The binder covers a surface of diadenosine hexaphosphate hydrolase formed by loops rich in proline, glycine and aromatic residues, several neighbouring strands, and a helix bearing a cluster of glutamates. All structures and outcomes described here are computed, and none has been measured.

The target sequence is: MSMSLYYKKIREKLGHELIFMPSVAAVIKNEQEDILFQYPGGEYWSLPAGAIEPGETPEEAVVREVWEETGLKVQVKKQKGVFGGEEYRHTYPNGDQVEYIVVVFECEITSGKLKSIDGESLKLQYFSLSEKPPLALPYPDKIFL

The starting minibinder, of 63 residues, is: NPSPSDSPEFKKMKEAYRAAVKKVQALKKAAKGKGDKEELAELDQLEKDLFFFFMFYYKLYRQ

Folding the sequences together gives this model.
């Protein structure tokens, strides 16, 4: 069962009530130690990230999410932390409430190429740590070190 | 199963998200010009909520 079907079933039963969403995010560095971010438009960028599917380990989820979002194959190098709480809570425009619990991993690229700029995915770009773009979640700076 | 990048539903959601964010950014610019820190913070939270709504539904259409 994919996360989309699982989430739909839960939301159908709970209406707009708060749902906790276990999630993962990846810190991926290139040879220059620049960090990969993705951009949907607006002010904020994100790390490659997504929900953990039923039956996945967090490590499996982050490898899958990186592959799906970026075209890169990675392996987990180390866990940088687990983050959550009120600052990770959001109310969607339709009134649905969600709170993210995010396991952050540092990942090492093993193969693959970033998806095309003219492709159908979101924009992907490396930034040096000193030029890090604003993020929508308040991760502590230590996850990047 | 259409990919999240090609389905008509995803295209509509992407367009709706970008239009909504453009409006919020215009309102944030106006709030910043007025020095209205409370309105700016509320609009910033709205943008973050829109961001996660879009990112969540974007991923739903990838299956």
């Amino acid at each position: 069962m994919s996360m989309s079907l699982y989430y739909k079933k839960i939301r159908e039963k709970l209406g707009h009530e708060l749902i906790f969403m276990p999630s993962v995010a990846a810190v991926i560095k290139n040879e220059q130690e620049d960090i990969l971010f993705q951009y949907p438009g607006g002010e904020y960028w994100s790390l490659p990230a997504g929900a953990i599917e039923p039956g996945e380990t967090p490590e499996e989820a982050v490898v899958r999410e990186v592959w799906e979002e970026t075209g890169l194959k990675v392996q987990v190098k180390k866990q940088k932390g687990v983050f959550g709480g009120e600052e990770y809570r959001h109310t969607y425009p339709n009134g649905d409430q969600v709170e993210y619990i995010v396991v952050v991993f540092e990942c090492e690229i093993t193969s693959g190429k970033l998806k095309s700029i003219d492709g159908e995915s979101l924009k992907l770009q490396y930034f040096s740590l000193s030029e890090k773009p604003p993020l929508a979640l308040p991760y502590p700076d230590k996850i990047f070190l | 199963n259409p990919s999240p990048s090609d389905s008509p539903e995803f295209k509509k959601m992407k367009e709706a998200y970008r239009a909504a964010v453009k409006k919020v950014q215009a309102l944030k610019k106006a709030a910043k010009g007025k020095g209205d820190k409370e309105e700016l913070a509320e609009l910033d939270q709205l943008e973050k909520d829109l961001f996660f709504f879009f990112m969540f539904y974007y991923k739903l259409y990838r299956q």

The binder's second helix supplies most of the interface. Its F51 lies against target P40, Y44, W45, S46 and A136, F52 and F53 cover the region around target H90 and Y92, and K59 pairs with target E69. The first helix adds contacts along target P40 to E43. Each variant is built on the best design so far, the incumbent, and compared with it.

The predicted interface of E47G+Y58R is better than that of the starting design. In the second helix, E47 hydrogen-bonds to the backbone of target E43 but brings two negative charges together, and glycine removes both bond and repulsion. R58 keeps the tyrosine's contact with target L122 and adds a salt bridge to E69. Either replacement could suit this acidic surface, and both enter the incumbent, whose Y57 now also reaches target Y7.

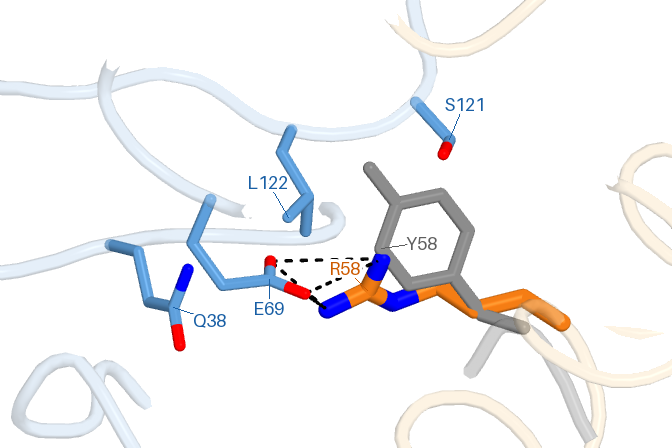
Y58R is shown with the old side chain in gray, the new in orange, and target Q38, E69, S121 and L122 in blue. Dashes in these pictures mark polar contacts in a single prediction; the text counts only contacts that most of the models share.

On evaluation, D49S is predicted to bind about as strongly as the incumbent. Binder D49 hydrogen-bonds to target H90 and rests against H90 and T91, whereas serine bonds to the T91 backbone. One polar contact appears to stand in for another, and D49 stays.

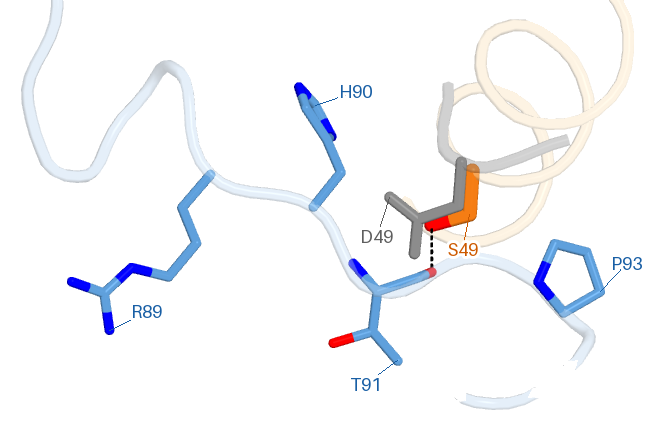
D49S is shown beside target R89, H90, T91 and P93.

With L50M+F52Y+R62Y, predicted binding deteriorates sharply. In the incumbent, L50 rests on target P93, F52 sits among H90, Y100, A136 and L137, and loop residue R62 only grazes S121. The variant cannot be placed reliably, so its contacts are unknown. An added hydroxyl at position 52 may fit poorly in that largely nonpolar site, but no replacement can be singled out.

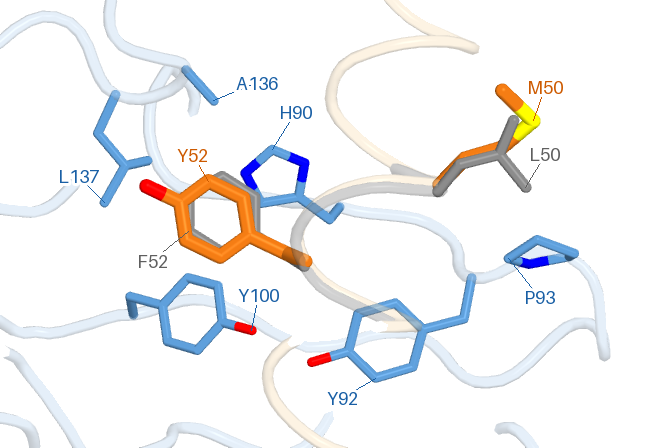
F52Y and L50M are shown with target H90, P93, Y100, A136 and L137.

The Y57N variant is expected to keep roughly the incumbent's affinity. Binder Y57 hydrogen-bonds to target Y7 and D96 and lies against Y7 and Y92, while the shorter asparagine makes no lasting contact. These interactions therefore seem dispensable, although the incumbent stands.

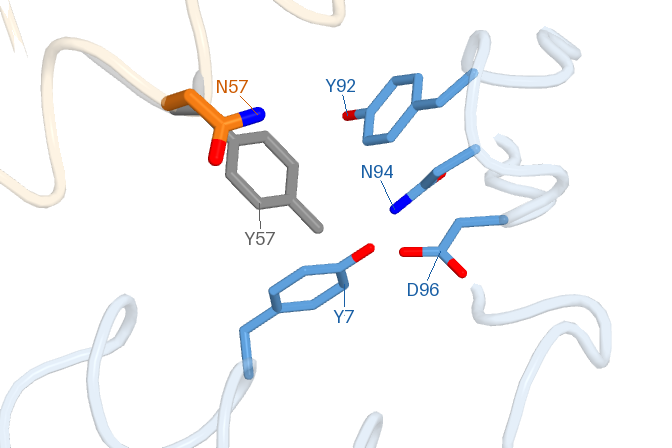
Y57N is shown near target Y7, Y92, N94 and D96.

As for S3Y+K48F+Y57L, it is modelled to bind the target far worse. Beforehand, S3 in the binder's opening loop skims target K115 and I117, K48 lies along Y44, and Y57 engages Y7, Y92 and D96. No dependable arrangement emerges afterwards. Since Y57N is tolerated, suspicion leans toward the new aromatic rings, though leucine is not cleared.

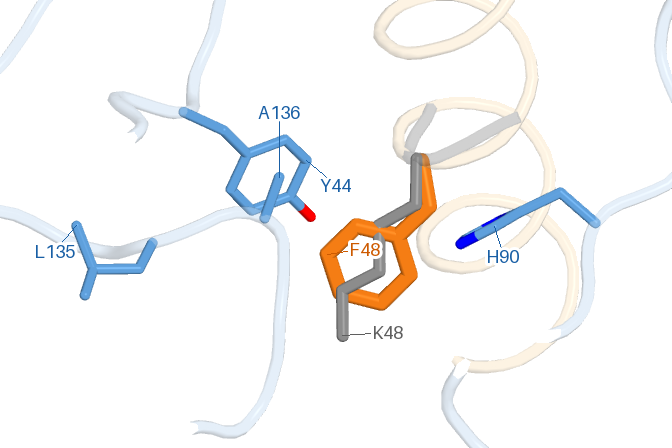
K48F is shown with target Y44, H90, L135 and A136.

When D49S+Y57V is put into the binder, predicted affinity falls. S49 again bonds to the backbone of target T91, and V57 loses the tyrosine's contacts. Similar changes cost little in D49S and Y57N separately, so contacts alone do not explain the decline. The β-branched valine may sit poorly in the helix, or two small losses may add up.

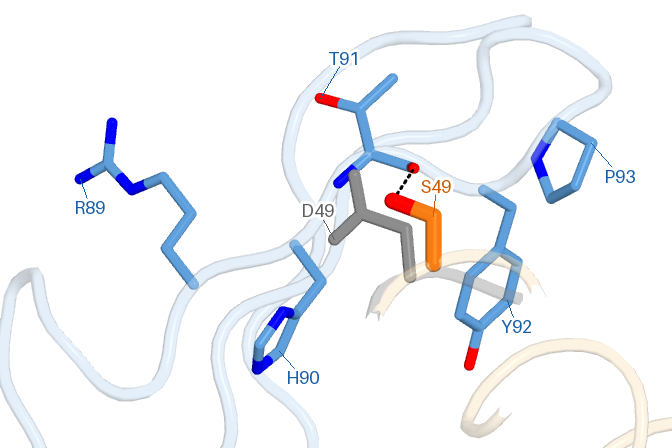
D49S is shown against target R89 through P93.

The computed interface of N1D+F53V is worse than the incumbent's. The binder's first residue loses its contact with target W67. V53 still meets target Y92 and P93, but binder D49 no longer rests against H90, nor L50 against P93. A smaller, branched side chain may unsettle this patch, although its effect cannot be separated from that of N1D.

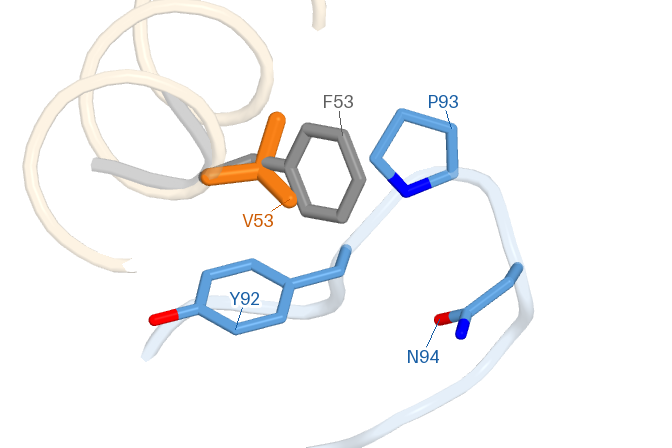
F53V is shown beside target Y92, P93 and N94.

Once evaluated, V21A+F51A is predicted to bind more weakly than the incumbent. In the first helix, A21 scarcely reaches target G42, where valine rests. A51 gives up the ring's whole set of contacts with target P40, Y44, W45, S46 and A136. That loss of buried surface is the likelier cause, though neither replacement is tested alone.

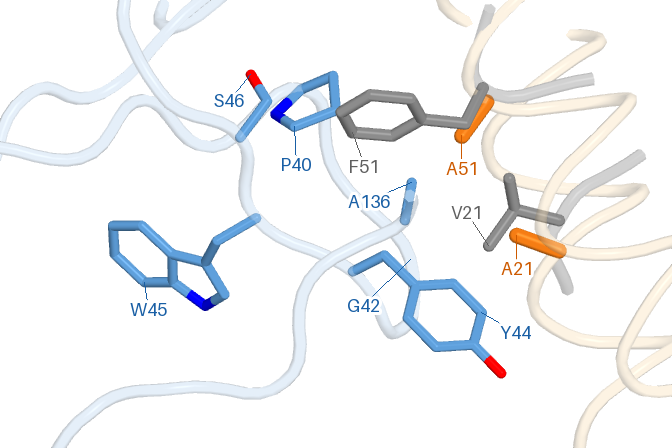
F51A and V21A are shown with target P40, G42, Y44, W45, S46 and A136.

With F52L, predicted binding improves over the incumbent. Leucine retains the contacts with target H90, A136 and L137, while that with Y100 becomes less evident. Nearby, binder K48 gains target A136 and F53 gains N94, although D44 loses its hydrogen bond to Y44. A smaller hydrophobic side chain may let the helix settle more comfortably, and L52 is carried forward.

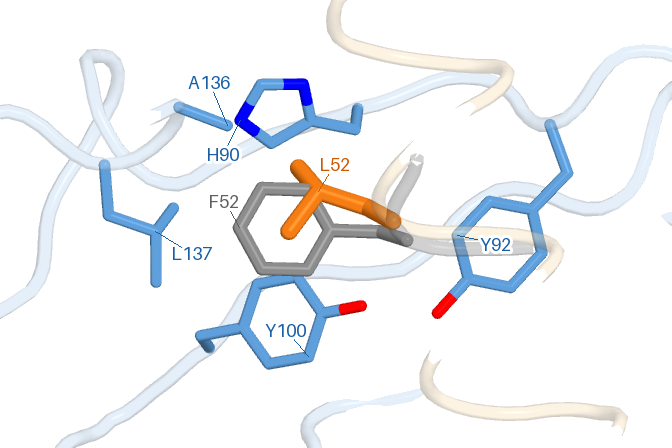
F52L is shown among target H90, Y92, Y100, A136 and L137.

The S3F+G47P variant is expected to lose a great deal of affinity. Where S3 only brushes target K115, F3 lies against E68, E69 and K115, and P47, like glycine, makes little contact. Proline lacks an amide hydrogen and may distort the binder's main helix, while the phenyl ring may cover charged groups that prefer water. Either could account for the loss.

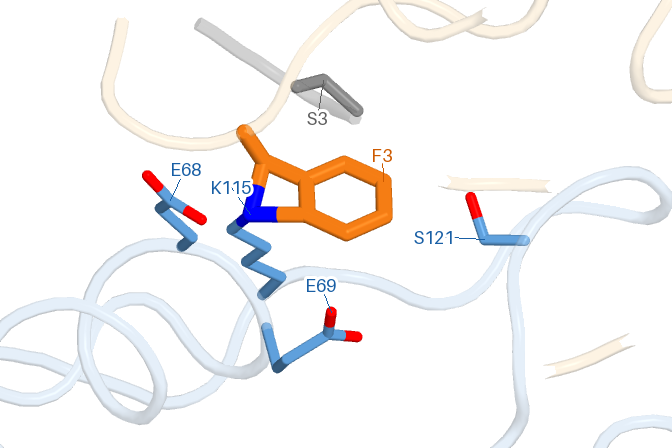
S3F is shown near target E68, E69, K115 and S121.

In the case of S5T+F56L, the binder is modelled to hold the target less well. Loop position 5 merely shifts a glancing contact from target E120 to S121. L56 meets target Y7, M21 and Y92 just as F56 does, but binder L60 loses Y7. Leucine plausibly fills this aromatic and sulfur-containing site less fully, although the contacts differ too little to establish that.

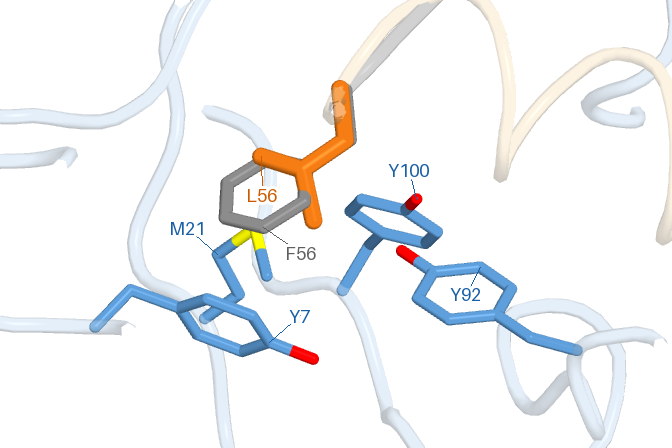
F56L is shown among target Y7, M21, Y92 and Y100.

When Q45R+F56W is introduced, predicted affinity rises. Binder Q45 hardly reaches target H90, and R45 has no stable partner. W56 keeps target Y7, M21 and Y92 and extends to M3 and A51, while binder Y57 lets go of Y7. Fuller occupation of the site by the indole is the natural inference, though a contribution from arginine's charge is not excluded. Both replacements join the incumbent.

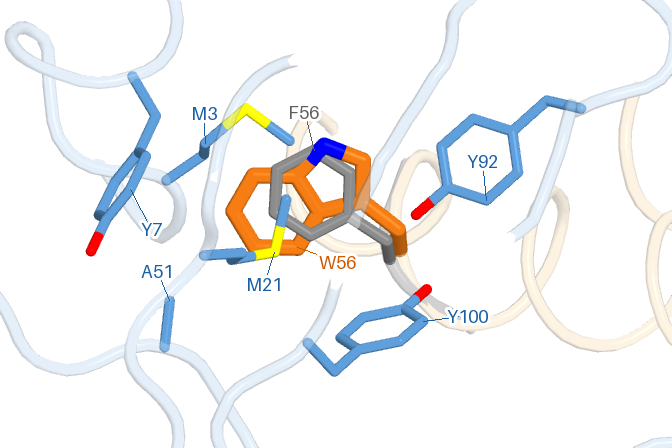
F56W is shown with target M3, Y7, M21, A51, Y92 and Y100.

The predicted interface of M13A is about equal to the incumbent's. Neither side chain at this first-helix position holds a contact with the target. Binder W56 loses target A51, and Y57 loses Y92 and D96, with no evident penalty. M13 is retained.

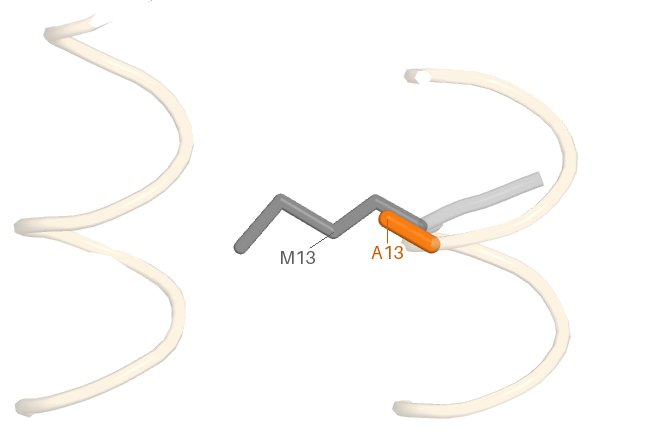
M13A is shown with no target residue close enough to draw.

On evaluation, P2L+D6N+L50T is predicted to bind more strongly than the incumbent. In the opening loop, position 2 has no settled contact before or after, and N6 abandons the aspartate's contact with target E120. In the second helix, T50 only grazes target P93, on which leucine rests. Relief of repulsion between binder D6 and target E120 is plausible but not isolated. All three replacements are carried forward.

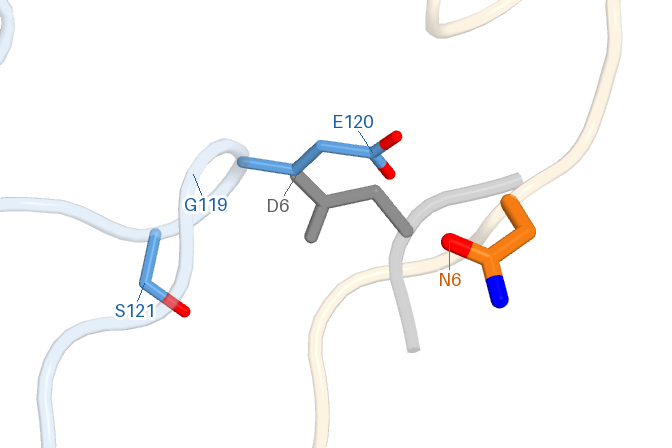
D6N is shown beside target G119, E120 and S121.

With L60I, predicted binding holds steady. Late in the second helix, the incumbent's L60 has no persistent contact, and isoleucine only skims target S4 and K8. Exchanging isomers at the rim seems to matter little, and L60 stays.

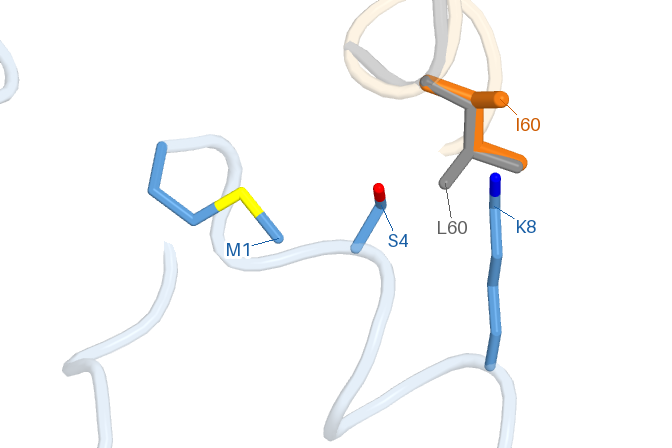
L60I is shown near target M1, S4 and K8.

The D49S variant, built now on the newer incumbent, is expected to keep about the same affinity. Serine here preserves both the hydrogen bond and the packing with target H90, and also bonds to the T91 backbone. Binder R45 gains contacts with target E86 and H90, and T50 with P93, yet these bring no clear advantage, and D49 remains.

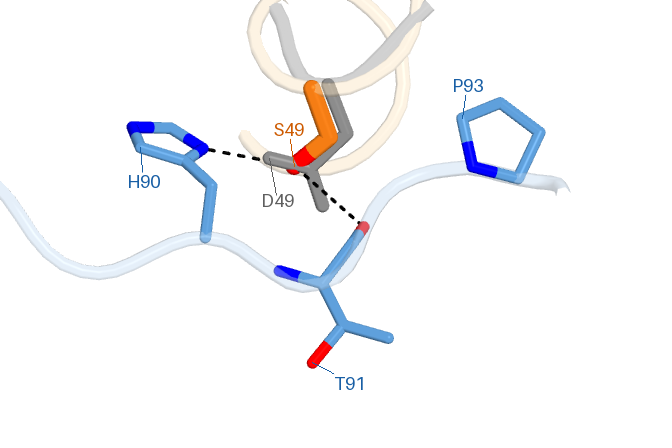
D49S is shown with target H90, T91 and P93.

The best design overall combines P2L+D6N+Q45R+E47G+L50T+F52L+F56W+Y58R. Its interface is modelled with confidence, and it is predicted to bind far better than the starting design.

Its sequence is: NLSPSNSPEFKKMKEAYRAAVKKVQALKKAAKGKGDKEELAELDRLGKDTFLFFMWYRKLYRQ

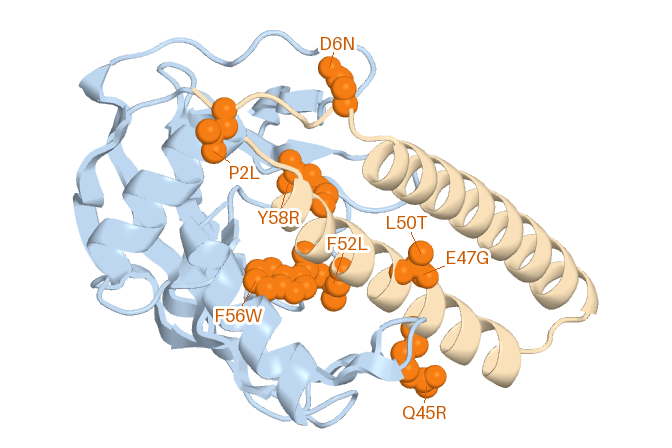
The final complex is shown with the target in pale blue, the binder in pale orange, and side chains that differ from the start as orange spheres.

Against this target, the predictions favor an intact helix with hydrophobic side chains sized to their sites. Binder position 51 suits an aromatic ring against target P40 and Y44 to S46, and position 52 prefers leucine to phenylalanine beside H90, A136 and L137. Position 53 suits phenylalanine over target Y92 and P93, and position 56 a large aromatic among Y7, M21 and Y92. Of these preferences, only that at 52 rests on a single replacement.

Around this core, the favored design sets positive charge against the target's glutamates: binder R58, K59 and R62 face the cluster of E65, E68 and E69, and K28 pairs with E43. Position 49 accepts aspartate or serine, and positions 13, 57 and 60 tolerate alanine, asparagine and isoleucine, respectively. On the evidence of combined replacements, the predictions argue against acidic residues near target E43 and E120, smaller side chains at binder positions 51, 53 and 56, bulky aromatics at position 3, and proline within the binding helix.